A minibinder for an archaeal thiamine pyrophosphate enzyme

A tyrosine, with an aromatic ring and a hydrogen-bonding hydroxyl, marks one end of a largely helical site on the target, an archaeal thiamine pyrophosphate enzyme N-terminal TPP-binding domain-containing protein. All structures and binding outcomes here come from computer prediction rather than measurement.

Target sequence: MNKLDLTDYDIIVGVPCSKFKNILDYSNCIIVTREDEGVALAVGAYLSGKKPLVFVQSSGFMNTLDILTSLCKPYGIKIPLLISLRTKPEHHEFCGMITEDLLKLLRLVEGKDYFLVRE

Starting binder, 88 residues: GRRRRRRIKRQLRRAERRLKEFLKIMEKHADDGDDKFEKLYKKLKRGYDALVKVLKDDDDDDDDDEDNLYDYIYFFKDLALDVYAALQ

A model of the two together, with the target as the first chain:
Amino acid sequence: MNKLDLTDYDIIVGVPCSKFKNILDYSNCIIVTREDEGVALAVGAYLSGKKPLVFVQSSGFMNTLDILTSLCKPYGIKIPLLISLRTKPEHHEFCGMITEDLLKLLRLVEGKDYFLVRE
Amino acid sequence: GRRRRRRIKRQLRRAERRLKEFLKIMEKHADDGDDKFEKLYKKLKRGYDALVKVLKDDDDDDDDDEDNLYDYIYFFKDLALDVYAALQ
């Protein structure tokens, strides 16, 4: 029951995950194939004055780290993230385990800079 | 309508603030004599001026069109990616 309110956002873009099925209406979203391209599109929306939200699963969050640390952070661009924490199947386990630690290292704040979907 | 005009004004104020900050940071890089950053700065400034002009002219019966919005989103996306690439 975190207070993620989708009506706060003008553009919702990302890569689908089964854990979003009861949260997002994909017919109202922009679906991309690469998570970093989703962040790039959100940057364009941000600079045009729109309020973007980017959704990814935890392994996809890893694909956004370069653009988040090399473009967004240095240029003061703030892109809220909706992240599904996945530990299954087995190849997701490590990414799921370290995602919250990475968010802390990036100094991102839950409920402000990102929202988590857990089990 | 009047509700639509208020949303456009809010979007314009956010865009102005965000692009101004982006331009300010880019300006530091241009002062280092990097010709690539200077070209990107000018391109961003043109896009910003064009956006402000279009949004100010959208006063009454000109509704925001999703196609027009996507043109500006993709313009700024591509430009931001060019800045990102120039950070190499």
């Amino acid at each position: 029951m975190n207070k993620l309110d989708l009506t706060d956002y003008d553009i919702i873009v990302g890569v689908p995950c089964s854990k979003f099925k009861n949260i997002l209406d994909y017919s109202n979203c922009i679906i991309v194939t690469r998570e970093d391209e989703g962040v790039a599109l959100a940057v364009g929306a941000y600079l045009s004055g729109k309020k973007p939200l980017v959704f990814v699963q935890s392994s996809g969050f890893m694909n956004t780290l370069d653009i988040l640390t090399s473009l967004c952070k240095p240029y003061g661009i703030k892109i809220p993230l909706l992240i599904s924490l996945r530990t299954k199947p087995e190849h997701h386990e490590f990414c799921g385990m370290i995602t919250e630690d990475l968010l802390k290292l990036l100094r991102l704040v839950e409920g402000k800079d990102y929202f988590l979907v857990r089990e | 309508g009047r509700r639509r005009r208020r949303r456009i004004k809010r979007q314009l104020r956010r865009a102005e603030r965000r692009l101004k900050e982006f331009l300010k940071i880019m300006e530091k890089h241009a002062d280092d004599g990097d010709d690539k950053f200077e070209k990107l700065y000018k391109k961003l400034k043109r896009g910003y001026d064009a956006l402000v002009k279009v949004l100010k002219d959208d006063d009454d019966d000109d509704d925001d069109d999703e196609d027009n919005l996507y043109d500006y989103i993709y313009f700024f996306k591509d430009l931001a990616l060019d800045v990102y690439a120039a950070l190499q």

The binder meets the site with its first and third helices. Every mutation is in the binder, and each mutant is built on and compared with the incumbent, the best design so far.

1. Problem: How do Arg14 to Lys and Leu19 to Phe look for binding? Solution: Poor; predicted binding deteriorates, and the starting design stays. On the first helix, Lys14 loses arginine's hydrogen bond to the backbone of target Gly49, while Phe19 fails to keep leucine's contact with target Leu47. Either loss could matter.

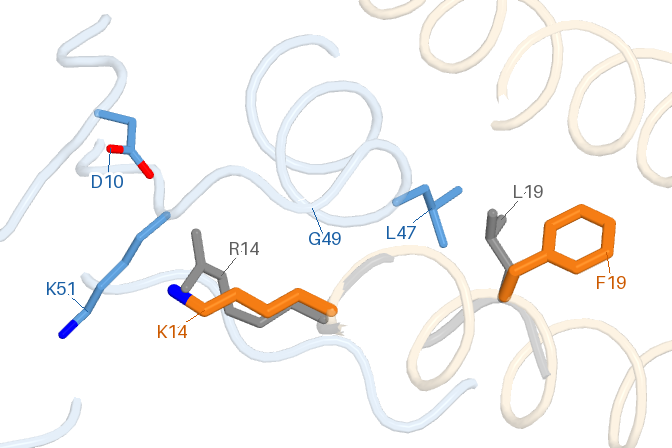
Arg14 to Lys and Leu19 to Phe, with old side chains gray, new ones orange, and target residues, including Leu47 and Gly49, blue. In every panel, a dashed line is a polar contact in that particular model; the text counts only contacts that most of the models share.

2. Problem: Are Phe22 to Ile and Leu81 to Ser worth making? Solution: Probably not; binding is predicted to fall sharply, so both are dropped. Phe22 spans target Leu47, Tyr75 and Ile77, but the smaller isoleucine misses Leu47. On the third helix, polar Ser81 gives up leucine's contact with target Ala40. Both changes plausibly thin the hydrophobic interface.

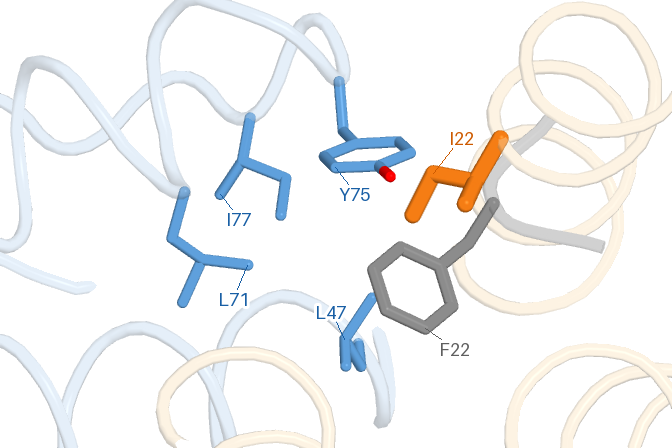
Phe22 to Ile, with target Leu47, Leu71, Tyr75 and Ile77.

3. Problem: How would Ala15 to Gly, Ile73 to Val and Tyr84 to Val change the interaction? Solution: They are predicted to strengthen it, and this mutant becomes the incumbent. Gly15 only grazes target Ser48, where alanine rested. Val73 trades target Leu41 for Lys50, keeping Gly44 and Ala45. Val84 loses a hydrogen bond to target Asp66 but holds Ile67 and Leu71. Smaller side chains may let the helices seat better, though no single mutation can take the credit.

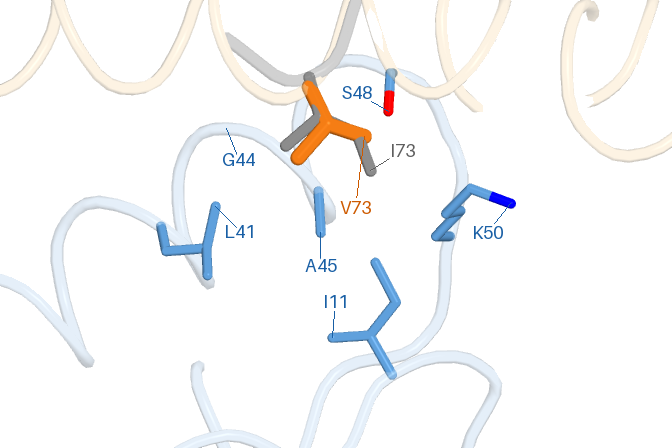
Ile73 to Val, with target Leu41, Gly44, Ala45 and Lys50.

4. Problem: How do Leu51 to Val and Phe76 to Ile look? Solution: Unfavorable; modelled binding declines, and neither is kept. Position 51, on the second helix, loses a faint contact with target Ser48. Ile76 still meets target Gly44 and Leu47, but may cover them less well than a flat ring. Binder Gln11 also loses its hydrogen bond to target Ser48.

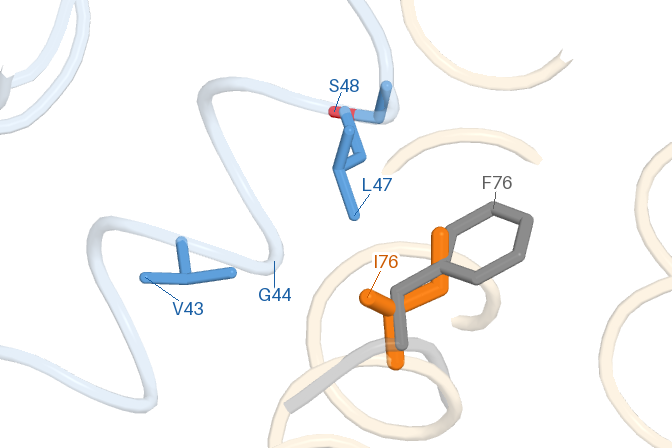
Phe76 to Ile, with target Gly44 and Leu47.

5. Problem: What about Arg14 to Lys, Phe22 to Lys and Leu87 to Tyr? Solution: Probably not worth it; the prediction is far worse, and the incumbent stands. The binder cannot be placed reliably, so its new contacts are unknown. A charge where Phe22 met target Leu47, Leu71, Tyr75 and Ile77 is a plausible cause, though the other mutations may contribute.

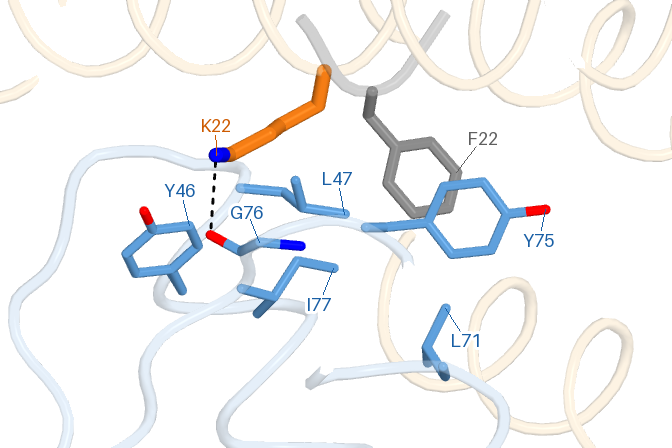
Phe22 to Lys, with target Leu47, Leu71, Tyr75 and Ile77.

6. Problem: How would Leu19 to Val and Lys77 to Val affect the interaction? Solution: They are expected to weaken it greatly, and are discarded. Val19 still touches target Leu47. Val77 keeps target Leu41 but loses Ala40 and the salt bridge to Glu37. Valine's branched side chain also suits helices poorly, which may matter at either position.

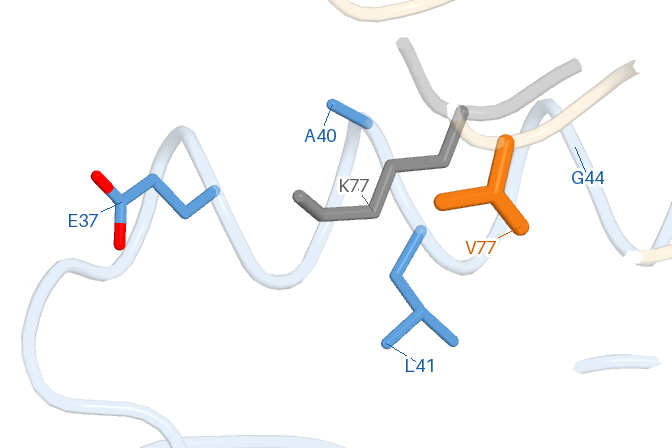
Lys77 to Val, with target Glu37, Ala40 and Leu41.

7. Problem: How do Arg18 to Leu and Leu51 to Tyr look for binding? Solution: Unremarkable, with predicted binding about level, so the incumbent remains. Leu18 stays against target Tyr46 but cannot make arginine's hydrogen bonds to the Tyr46 and Lys50 backbone. Tyr51 gains one to the backbone of target Ser48, perhaps offsetting the loss.

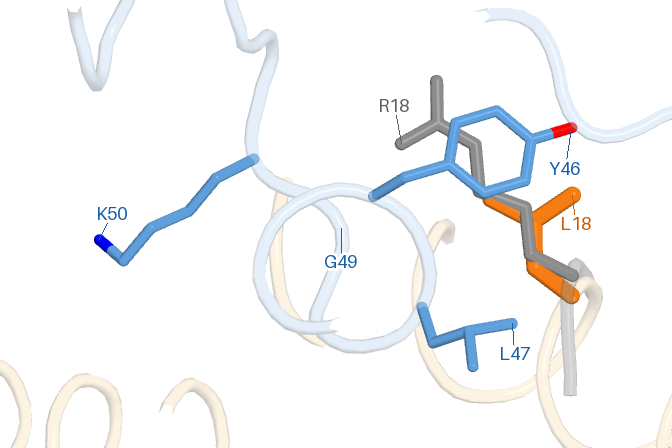
Arg18 to Leu, with target Tyr46, Leu47 and Lys50.

8. Problem: Is it worth combining Ile25 to Ser, His29 to Lys and Val73 to Tyr? Solution: Probably not; a drop in binding is predicted, and none carries forward. Ser25 still meets target Tyr75, with less nonpolar surface, and Lys29 only skims it, as histidine did. Tyr73 reaches target Ile11 and hydrogen-bonds to Lys50, but binder Gln11 loses its bond to target Ser48. The bulky ring may crowd this corner.

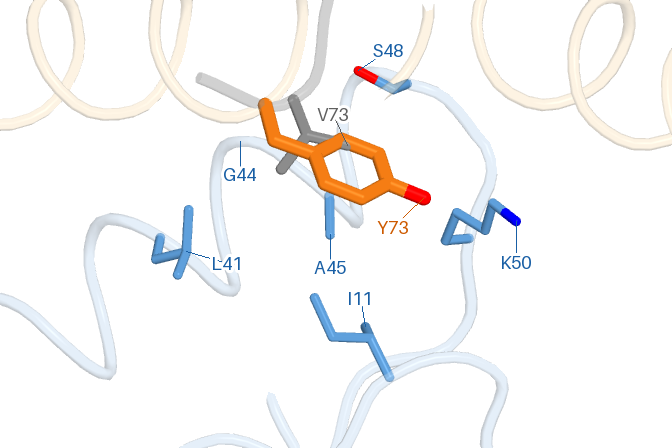
Val73 to Tyr, with target Ile11, Ala45, Ser48 and Lys50.

9. Problem: How would Leu44 to Ala and Lys77 to Gly change the interaction? Solution: They would strengthen it, by prediction, giving a new incumbent. Position 44, on the second helix, has no lasting target contact either way. Gly77 gives up the salt bridge to target Glu37, while binder Val73, Ala80 and Leu81 gain contacts with target Leu41, Ala40 and Glu37, respectively. Removing the side chain may let the helices close up, as valine might not, though Ala44 could also contribute.

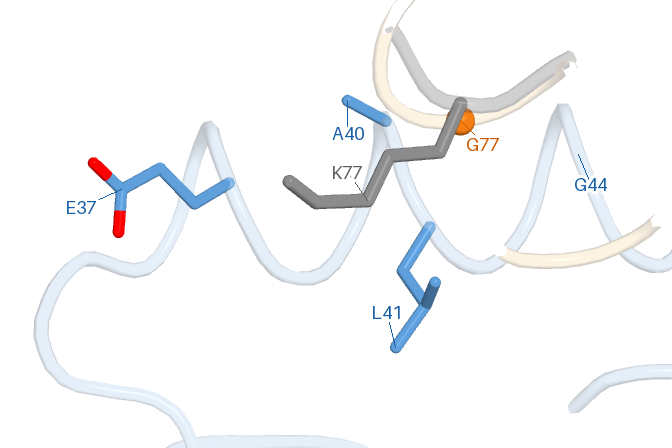
Lys77 to Gly, with target Glu37, Ala40, Leu41 and Gly44.

10. Problem: How do Phe76 to Leu and Gln88 to Asn look? Solution: Poor; computed binding worsens, and both are set aside. Terminal Asn88 preserves the hydrogen bond to target Asp66. Leu76 keeps target Gly44 and Leu47 and adds Ser48, yet binder Leu19 loses target Leu47. The ring may help organize the surrounding packing.

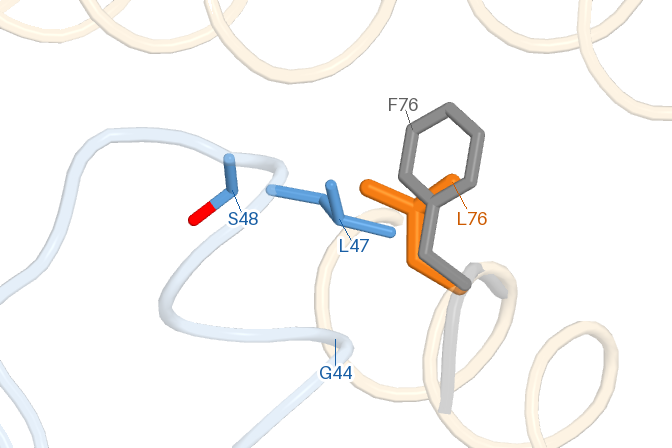
Phe76 to Leu, with target Gly44, Leu47 and Ser48.

11. Problem: Are Arg14 to Glu, His29 to Phe and Tyr70 to Leu worthwhile? Solution: Not for binding; little change is expected, and they are not adopted. Glu14 and Phe29 still touch target Gly49 and Tyr75, respectively, but without hydrogen bonds. Leu70 leaves target Lys50 and brushes Ile11. These bonds seem dispensable, so the one lost in mutant 1 may not explain its decline.

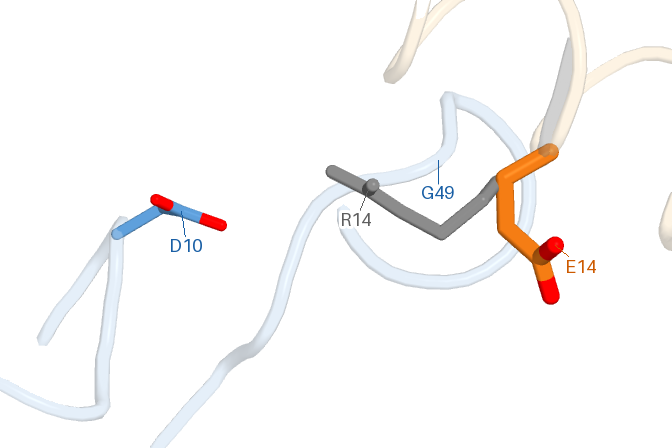
Arg14 to Glu, with target Asp10 and Gly49.

12. Problem: How would Gly15 to Ser, Phe22 to Val and Tyr74 to Met alter the interaction? Solution: They are predicted to weaken it severely, so the incumbent holds. Ser15 gains a hydrogen bond to the backbone of target Leu47, but Val22 loses target Leu47 and Leu71. Met74 scarcely reaches target Leu41, where tyrosine lay. As in mutant 2, a smaller residue 22 probably leaves the hydrophobic patch underfilled.

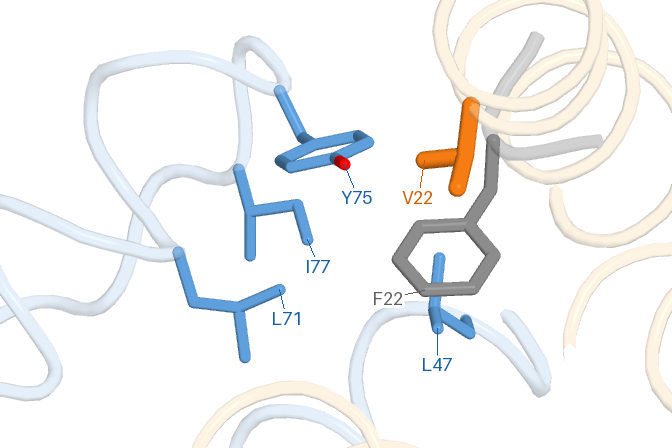
Phe22 to Val, with target Leu47, Leu71, Tyr75 and Ile77.

13. Problem: How do Ile25 to Met and His29 to Phe look? Solution: Neutral; modelled binding hardly moves, and neither is retained. Met25 takes over isoleucine's contact with target Tyr75. Phe29 loses the hydrogen bond to that tyrosine but adds target Pro74, apparently an even exchange.

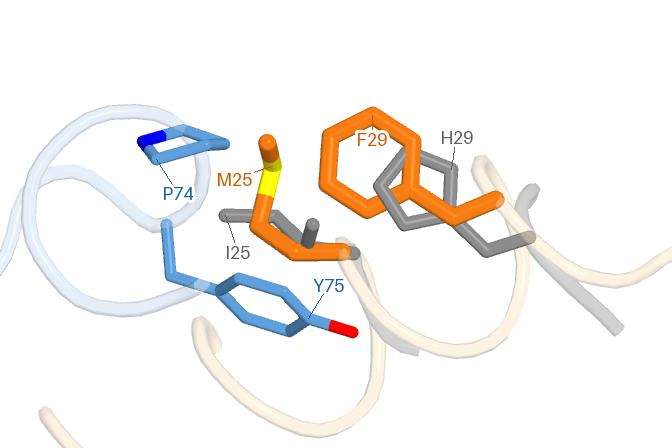
Ile25 to Met and His29 to Phe, with target Pro74 and Tyr75.

14. Problem: Would Glu16 to Ala and Leu87 to Gln be worth it? Solution: Not for binding, which is predicted to stay about the same; the incumbent continues. Position 16 makes no persistent target contact. Unlike leucine, Gln87 hydrogen-bonds to target Tyr75 and the Ser70 backbone, but such bonds may merely replace ones made with water.

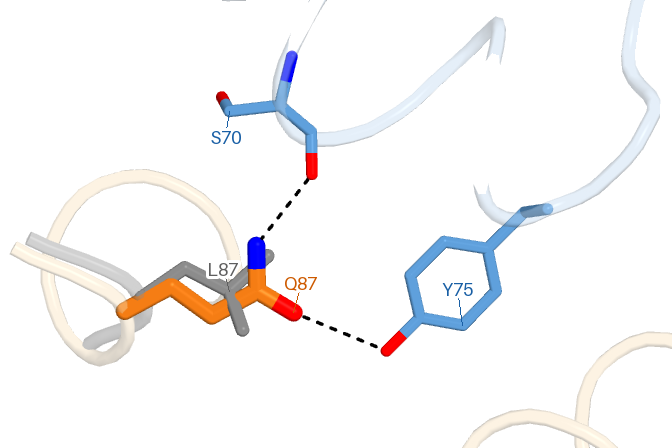
Leu87 to Gln, with target Ser70 and Tyr75.

15. Problem: How would Ile25 to Met and Phe76 to Leu change the interaction? Solution: They would weaken it in the model, and are left behind. Met25 keeps target Tyr75. Leu76 again adds target Ser48, while binder Val73 loses its backbone hydrogen bond to that serine. Since Met25 is tolerated in mutant 13, losing the ring is the likelier cause.

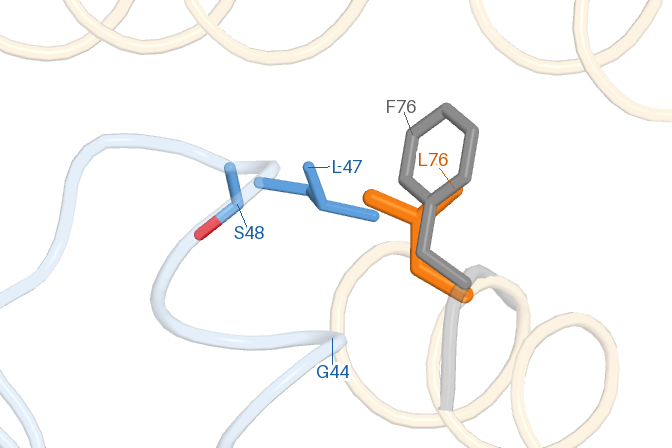
Phe76 to Leu, with target Gly44, Leu47 and Ser48.

16. Problem: How do Ile25 to Met, His29 to Phe and Gln88 to Asn look? Solution: Unremarkable; predicted binding is essentially unchanged, as is the incumbent. Met25 and Phe29 lie against target Tyr75 as in mutant 13, and Asn88 still bonds to target Asp66. The shorter amide appears harmless, which points to Leu76 as the trouble in mutant 10.

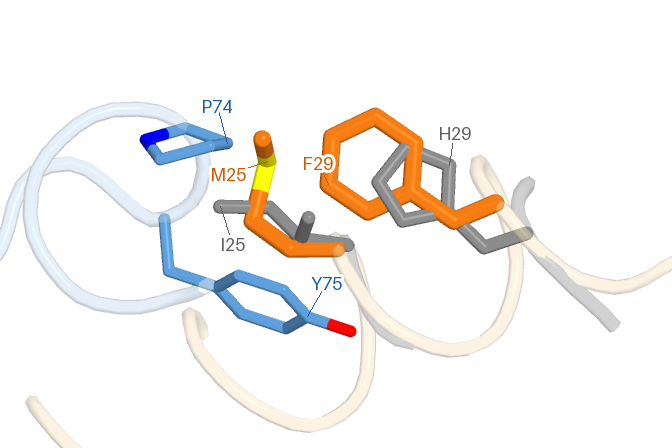
Ile25 to Met and His29 to Phe, with target Pro74 and Tyr75.

17. Problem: Are Arg18 to Met and Val83 to Leu worth making? Solution: Not for binding; no real change is expected, and neither is taken up. Met18 keeps target Tyr46 and Leu47 but loses arginine's hydrogen bonds. Leu83 extends from target Leu71 to Tyr75, while binder Phe22 loses target Leu71. Gains and losses may cancel.

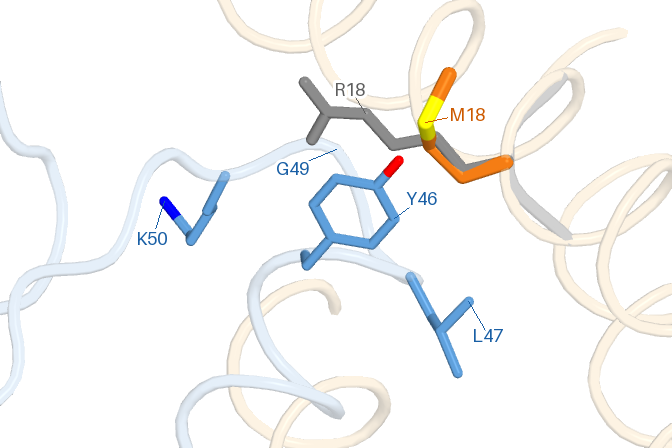
Arg18 to Met, with target Tyr46, Leu47, Gly49 and Lys50.

The best design overall is mutant 9, carrying Ala15 to Gly, Leu44 to Ala, Ile73 to Val, Lys77 to Gly and Tyr84 to Val. It is predicted to bind better than the start, with a confidently modelled interface.

Final sequence: GRRRRRRIKRQLRRGERRLKEFLKIMEKHADDGDDKFEKLYKKAKRGYDALVKVLKDDDDDDDDDEDNLYDYVYFFGDLALDVVAALQ

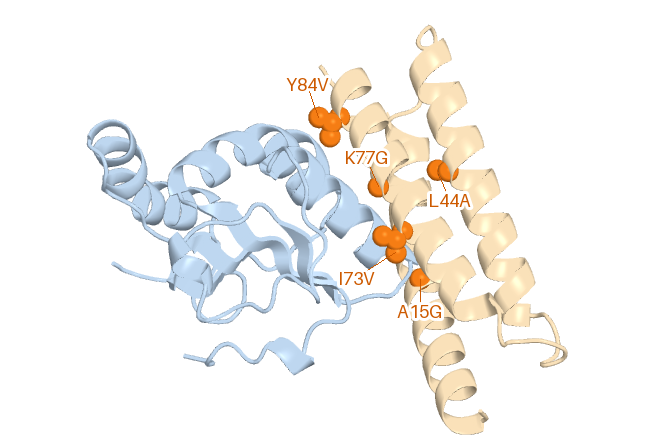
The final complex, with the target pale blue, the binder pale orange, and side chains that differ from the start as orange spheres.

What does this target want? The predictions favor phenylalanine at binder position 22, spanning target Leu47, Leu71, Tyr75 and Ile77, and at position 76, over target Gly44 and Leu47. Every mutant replacing either ring fares worse, as do those replacing binder Leu19, although all carry other mutations too.

Elsewhere they favor small binder residues, as a group: Gly15 near target Ser48, Val73 and Gly77 along the target helix bearing Ala40 and Leu41, and Val84 against target Ile67 and Leu71. Binder positions 14, 18, 25, 29, 87 and 88 accept some substitutions, and extra hydrogen bonds bring no evident gain. The changes to avoid, on these predictions, are removing either phenylalanine ring, putting charge into the hydrophobic patch, and adding bulk where the helices approach closely.